Engineer: What surface does the binder cover?

Analyst: A helix and the neighbouring strands and loops of a DUF1330 domain-containing protein from Actinomycetospora, where charged side chains mix with hydrophobic ones.

Engineer: The target sequence is: MPYTHLDPRRLHAIDGVPTGEPVTMLNLVRFREQADYGPDSSHEPCSGRTAYLERYVPAFRAIAPTFGGASPVYLGDAHDLLVGPDDERWDLVALMRYPDLPSLQAFLDDERYLREAAPHRVAALADWRFQVTSAR

The starting nanobody is: QVQLQESGGGLVQAGGSLRLSCKASGITFSDYLMTWYRQAPGKERELVALIFSESSPFTVDSVKGRFTISRDNVQNTVYLEMNNLKPEDTAVYYCNAWGRFSPDDYWGQGTQVTVSS

Folding the sequences together gives this model.
């Protein structure tokens, strides 16, 4: 079951994260073969991987400093899924650290992020997991 | 003091090759994701290649098979080997260091690459 959209209600209902401490977001992503911008897109056709790495990531990086920035703690190609559903697979694993939960929430609510970055992510991804974590 | 110093740019005929270097000082180099960006006149800065570790390079589709990014963590240097250059590759090329353990984001001054027809 593919999940590619962030629900704002879930973003604002996050519980159990220590106040004033960094949060690290686990990303598991699977790219579409072809990015899907919908019928009215002015974007040049490209693969999902291209849309994600060449369009989403730069837009993300342009906006994130306004909210304290983000750090790529880990970035790796995903290989075999040794335990999971038979048809589940991922292309990329990223651990992205943010200064604190309010900074993450403000960034993901930002009008520039929603207008200039999020459409590329939505176009690029066939599936996504976006897990909130905090350091032990 | 952090410094990223690009070198290796210049004027080259279409089909030619250049190798860009970016030497970093004032950081723990292995703690940084290294990236090459480029900016042509009147255009926005665009991603060209990035490298997280010596074994994890990535190049964008428009230069895939022509450009190779690599890094040497002993020499604190990231490279961009550019082959089969085209006029559309003409741009200022920027080195960037993005911190894995802090939100640090450092940029070099850029090096001009000009590809003539």
């Amino acid at each position: 079951m593919p999940y590619t959209h962030l629900d704002p209600r879930r973003l604002h209902a996050i519980d159990g994260v220590p106040t004033g401490e960094p949060v690290t977001m686990l990303n598991l992503v699977r790219f579409r073969e072809q990015a899907d911008y919908g019928p009215d897109s002015s974007h040049e056709p490209c693969s999902g991987r291209t849309a994600y790495l060449e369009r989403y990531v730069p837009a993300f990086r342009a906006i994130a400093p306004t909210f304290g920035g983000a750090s790529p703690v880990y970035l790796g190609d995903a290989h075999d899924l040794l335990v999971g559903p038979d048809d589940e697979r991922w292309d990329l694993v990223a651990l992205m650290r943010y200064p604190d939960l309010p900074s993450l929430q403000a960034f993901l609510d930002d009008e520039r992020y929603l207008r200039e970055a999020a459409p590329h992510r939505v176009a690029a991804l066939a599936d996504w997991r976006f897990q909130v974590t905090s350091a032990r | 003091q952090v410094q990223l110093q690009e070198s290796g740019g210049g004027l080259v005929q279409a089909g030619g090759s250049l190798r860009l270097s970016c030497k970093a000082s004032g950081i723990t180099f292995s703690d940084y994701l290294m990236t090459w960006y480029r900016q042509a006149p009147g255009k926005e800065r665009e991603l060209v290649a990035l490298i997280f570790s010596e074994s994890s390079p990535f190049t964008v589709d428009s230069v895939k098979g022509r450009f190779t990014i690599s890094r040497d963590n002993v020499q604190n240097t990231v490279y961009l080997e550019m082959n089969n250059l085209k006029p559309e590759d003409t741009a200022v090329y920027y080195c960037n260091a993005w911190g894995r353990f802090s939100p640090d984001d450092y940029w070099g001054q850029g090096t001009q690459v000009t590809v003539s027809s």

Numbering is sequential along each chain, without an antibody scheme. What is the evidence?

Analyst: Every structure and outcome here is a model's prediction, unchecked by experiment. Each candidate is compared with the incumbent, the best design so far.

Engineer: What happens with T35->H in the binder's CDR1, plus G99->M and F101->E in CDR3?

Analyst: A much weaker binder is expected. T35 originally grazes target R61, G99 lies beside target S71 and P72, and the F101 backbone hydrogen-bonds to target R97. The candidate has no reliable pose, so crowding by the enlarged residues is only a guess.

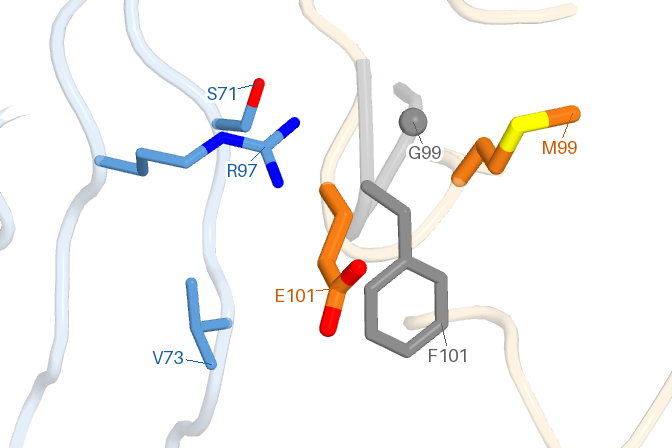
F101->E and G99->M near S71, V73 and R97, with old side chains gray, new ones orange and target residues blue. Throughout, dashed lines are the polar contacts of just the one model drawn; a bond that most other predictions lack is treated as absent in the text.

Engineer: And G99->Q, R100->V and D105->N, all in CDR3?

Analyst: That is far inferior by the score, with no trustworthy placement. R100 rested against target P72, and D105 formed a salt bridge with target R61. Neutral asparagine gives up that charge pairing, though any of the changes could be responsible.

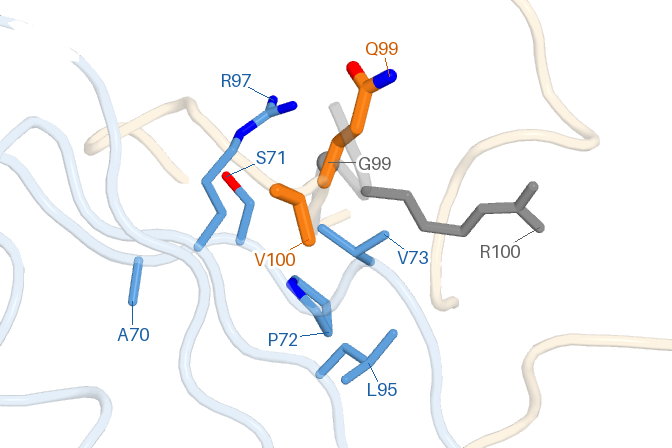
R100->V and G99->Q laid onto the incumbent's pose, near target S71, P72 and R97.

Engineer: How about F58->V in CDR2, with W98->F and D105->F?

Analyst: It is expected to bind much more weakly, and its pose is uncertain. F58 covered target R49 and L53. W98 nestled among target F60, R61, P72 and M96 and hydrogen-bonded to the A70 backbone. Phenylalanine can supply neither that bond nor D105's charge, which may matter.

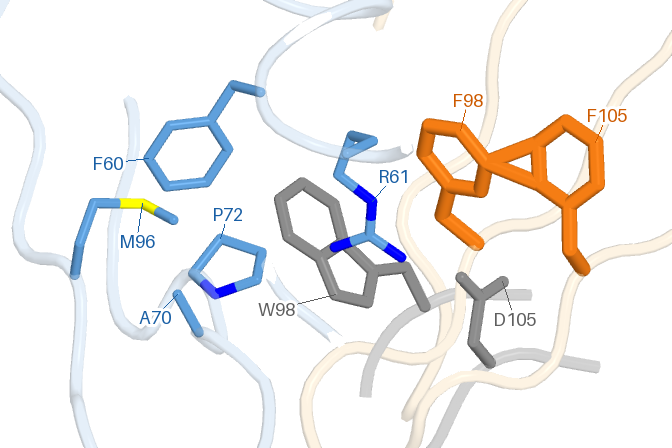
W98->F and D105->F with target F60, R61, A70, P72 and M96.

Engineer: What of N96->D and R100->F in CDR3?

Analyst: The pair is inferior by the score. N96 hydrogen-bonded to target R61, and R100 touched target P72. Aspartate beside arginine and a ring beside proline both sound reasonable, but no dependable pose emerges to explain the result.

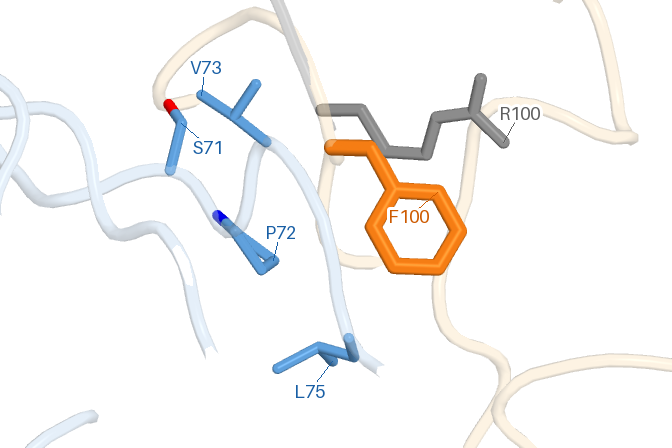
R100->F near target S71, P72, V73 and L75.

Engineer: And R100->G with P103->Y, in the same loop?

Analyst: This one is expected to be a much stronger binder and becomes the incumbent. P103 met only target G69, whereas Y103 spreads over G69, A70, S71, R97, Y98 and P99. Position 100 trades its P72 contact for backbone hydrogen bonds to target S71 and R97, and binder G99 also bonds to S71. Glycine plausibly lets the loop settle closer while the ring fills a broad patch, but their contributions cannot be separated.

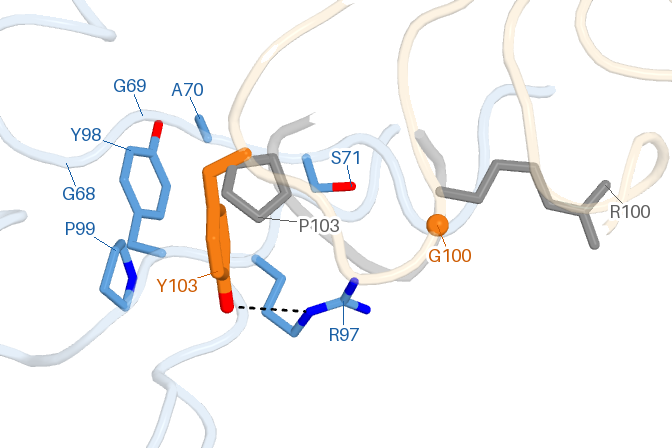
P103->Y and R100->G with target G69, A70, S71, R97, Y98 and P99.

Engineer: From there, what about F52->E in CDR2, N96->D and Y103->A?

Analyst: By the score it is far inferior, and it cannot be placed reliably. F52 lay along the target strand from P72 to L75. Glutamate brings charge to that nonpolar stretch, alanine removes the broad ring at 103, and aspartate alters a partner of target R61. Each could contribute.

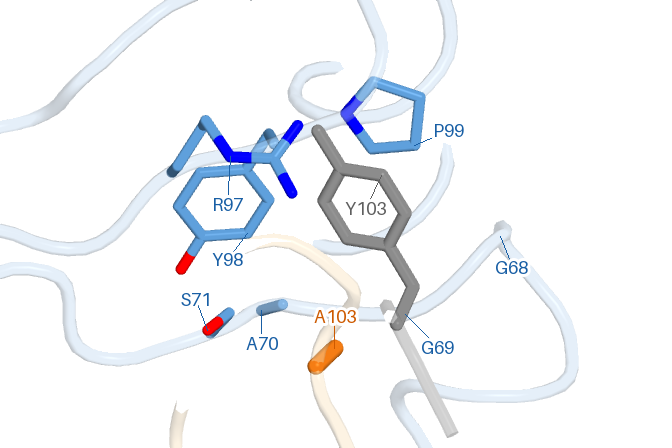
Y103->A with target G69, A70, S71, R97, Y98 and P99.

Engineer: What do G99->E, F101->L and Y103->G do?

Analyst: They give what is expected to be a much weaker binder. Position 99 loses its backbone bond to target S71, residue 101 moves from target R97 to A70 and S71, and G103 only brushes target P65. The whole binder shifts, pulling F58 off target R49 and L53 and bringing framework E46 near the like-charged target E54. Losing the ring may unseat it.

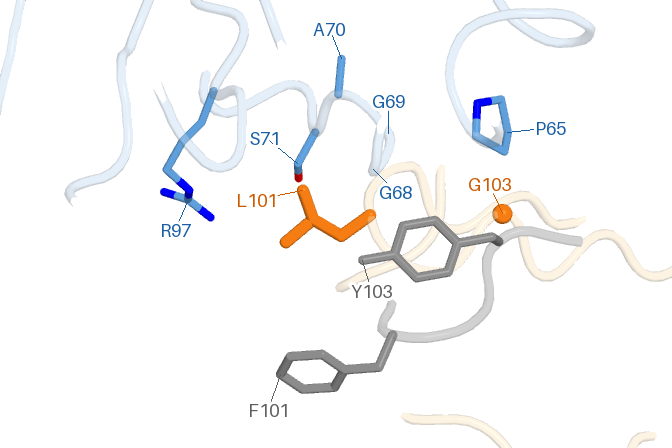
Y103->G and F101->L, with the old binder laid onto the new pose, near target P65, G69, A70, S71 and R97.

Engineer: How do F52->L, F58->Q and F101->R fare?

Analyst: The candidate is superior by the score, so all three carry forward. L52 keeps contact with target P72, Y74 and L75 but not V73. Q58 swaps nonpolar contact for hydrogen bonds to target R49 and D77, while R101 hardly reaches target R97. Binder T35 and the T59 backbone gain bonds to target R61 and R49 respectively, perhaps offsetting those lost by W98 and G99.

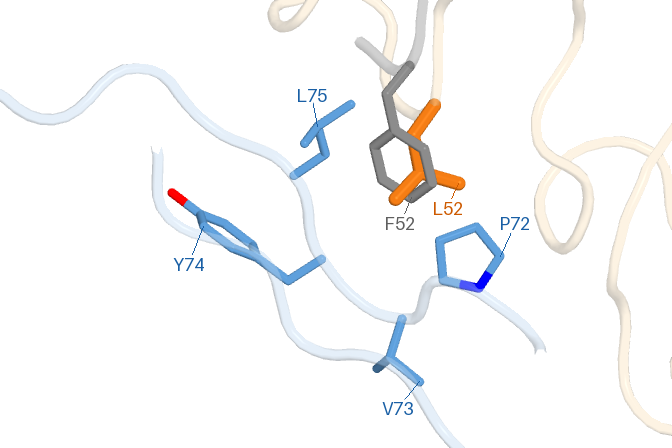
F52->L along target P72, V73, Y74 and L75.

Engineer: And N96->Y with Y103->K?

Analyst: Far weaker binding is expected, with no credible pose. Tyrosine may be too bulky where N96 bonded to target R61. Lysine replaces the flat ring over target G69 and P99 with a flexible positive chain, possibly unwelcome near target R97.

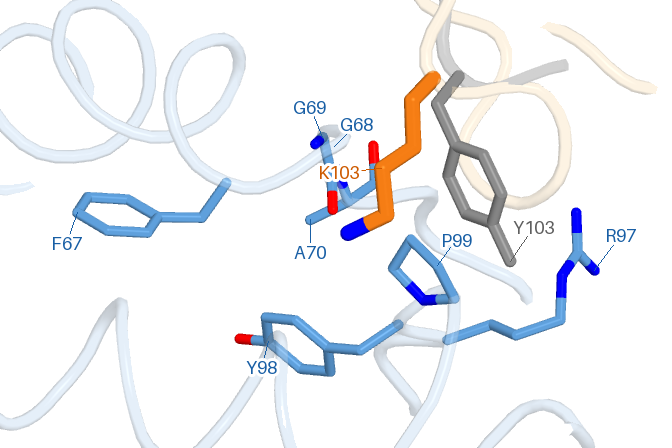
Y103->K laid onto the incumbent's pose, near target G69, A70, R97, Y98 and P99.

Engineer: What does reverting L52->F do alone?

Analyst: It is about level by the score, so L52 stays. The ring regains target V73, while binder T35 loses its bond to target R61 and binder D61 its salt bridge to target R49. Either hydrophobic residue seems acceptable, suggesting the earlier gain came from position 58, 101 or both.

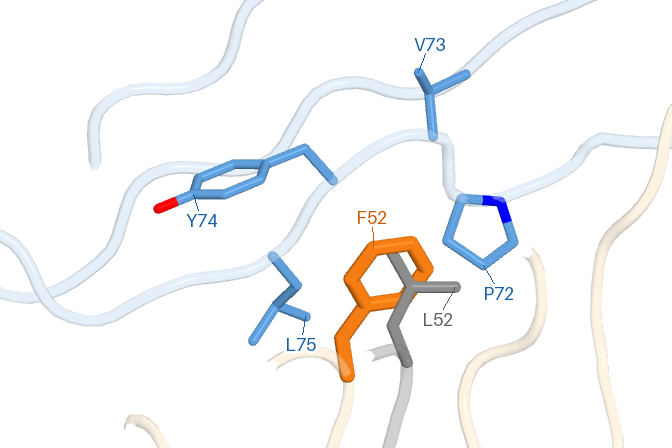
L52->F beside target P72, V73, Y74 and L75.

Engineer: And Q58->I by itself?

Analyst: It is expected to be a stronger binder, making it the new incumbent. Isoleucine gives up the hydrogen bonds to target R49 and D77 and leans on target L53. Binder Y37's hydrogen bond and D105's salt bridge to target R61 also go. Covering a leucine may be worth more than polar bonds that compete with water.

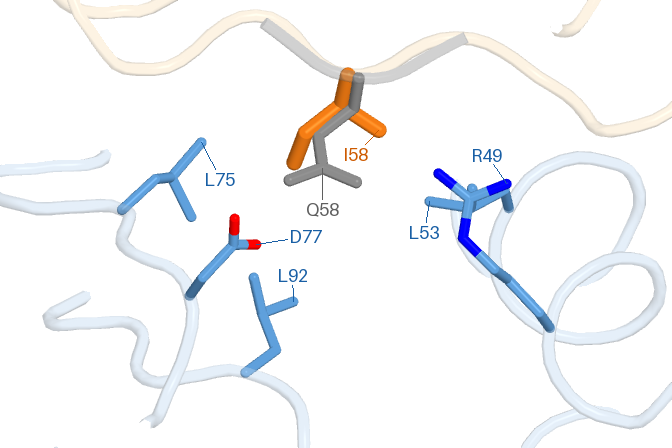
Q58->I among target R49, L53, L75, D77 and L92.

Engineer: What about T35->Q, L52->N and G99->A?

Analyst: The score puts it far below the incumbent, and the pose is unresolved. T35 bonded to target R61, L52 covered target P72, Y74 and L75, and G99 skimmed target A70 and S71. Polar asparagine may suit that strand poorly, or the larger residues may not fit.

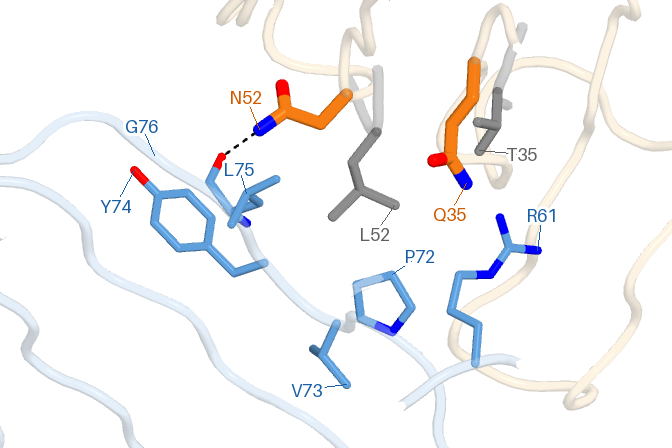
L52->N and T35->Q near target R61, P72, Y74 and L75.

Engineer: And L52->P with S56->N, both in CDR2?

Analyst: Expect a weaker binder. Proline keeps target L75 but loses P72 and Y74, while position 56 exchanges a glancing contact with L75 for one with target D77. Reduced coverage of the strand is a plausible cause, though it is not isolated.

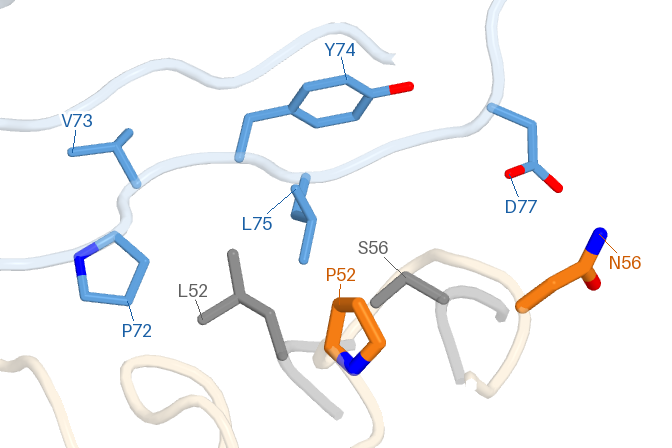
L52->P and S56->N near target P72, Y74, L75 and D77.

Engineer: How about L33->V in CDR1 with Y103->F?

Analyst: It is far inferior by the score. V33 still touches target P72, as leucine did. F103 covers tyrosine's patch but loses the hydrogen bond to target R97, and binder T35 loses its bond to target R61. The hydroxyl may matter, but such modest contact differences do not fully explain the drop.

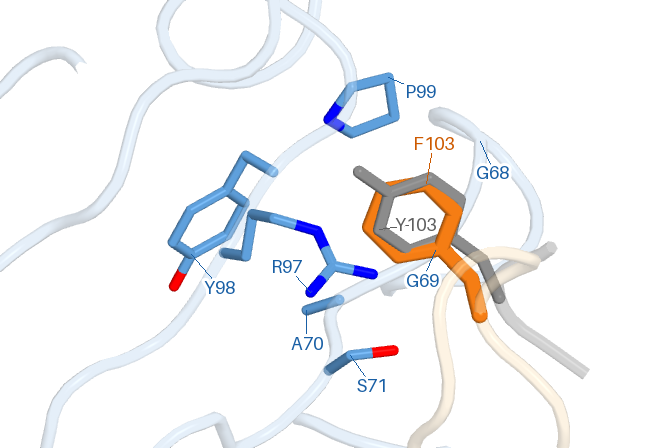
Y103->F with target G69, A70, S71, R97, Y98 and P99.

Engineer: And G100->I, R101->P and Y103->P?

Analyst: Binding is expected to be much weaker, and no convincing pose appears. R101 had little contact, but G100's backbone bonded to target S71 and R97, and Y103 covered the adjoining patch. A branched residue and two prolines probably restrict the loop, besides removing the ring.

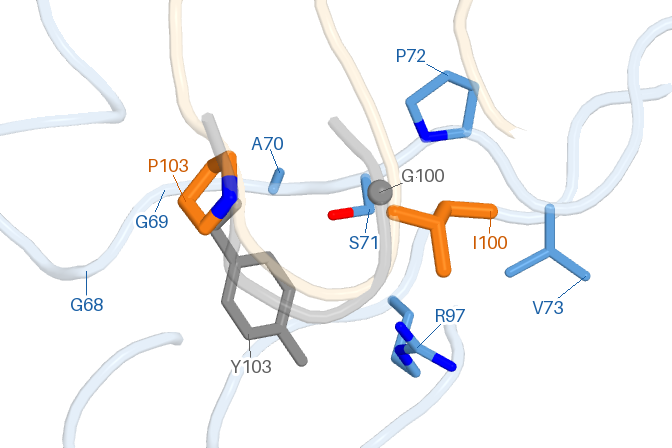
Y103->P and G100->I near target G69, A70, S71, P72 and R97.

Engineer: Which design is best overall?

Analyst: The one carrying F52->L, F58->I, R100->G, F101->R and P103->Y. It has a confidently modelled interface and is expected to be a much stronger binder than the start.

Its sequence is: QVQLQESGGGLVQAGGSLRLSCKASGITFSDYLMTWYRQAPGKERELVALILSESSPITVDSVKGRFTISRDNVQNTVYLEMNNLKPEDTAVYYCNAWGGRSYDDYWGQGTQVTVSS

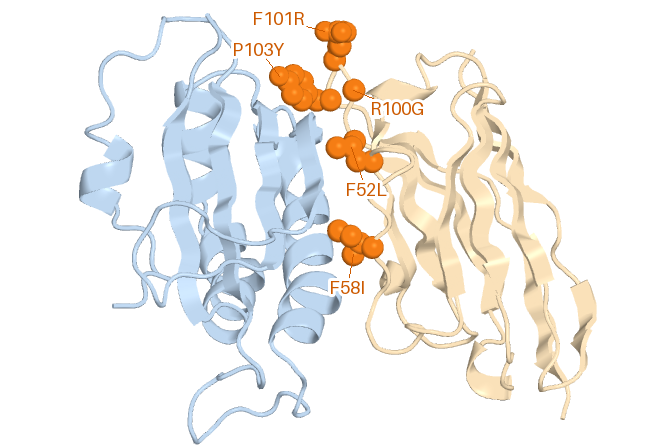
The final complex, target pale blue and binder pale orange, with side chains that differ from the start as orange spheres.

Engineer: So what does this target want from a binder?

Analyst: The predictions favor glycine at binder position 100, its backbone bonding to target S71 and R97, together with tyrosine at 103 over the G69 and P99 patch. They favor leucine or phenylalanine at 52 along target P72, Y74 and L75, and isoleucine over glutamine at 58 against target L53.

The best model also keeps binder W98 among target F60, R61, P72 and M96, the small polar T35 and N96 bonding to target R61, and binder D61 paired with target R49, though none of these is varied alone. The predictions discourage replacing Y103, enlarging G99, or putting polar residues or proline at 52, with the caveat that those changes always come in combinations.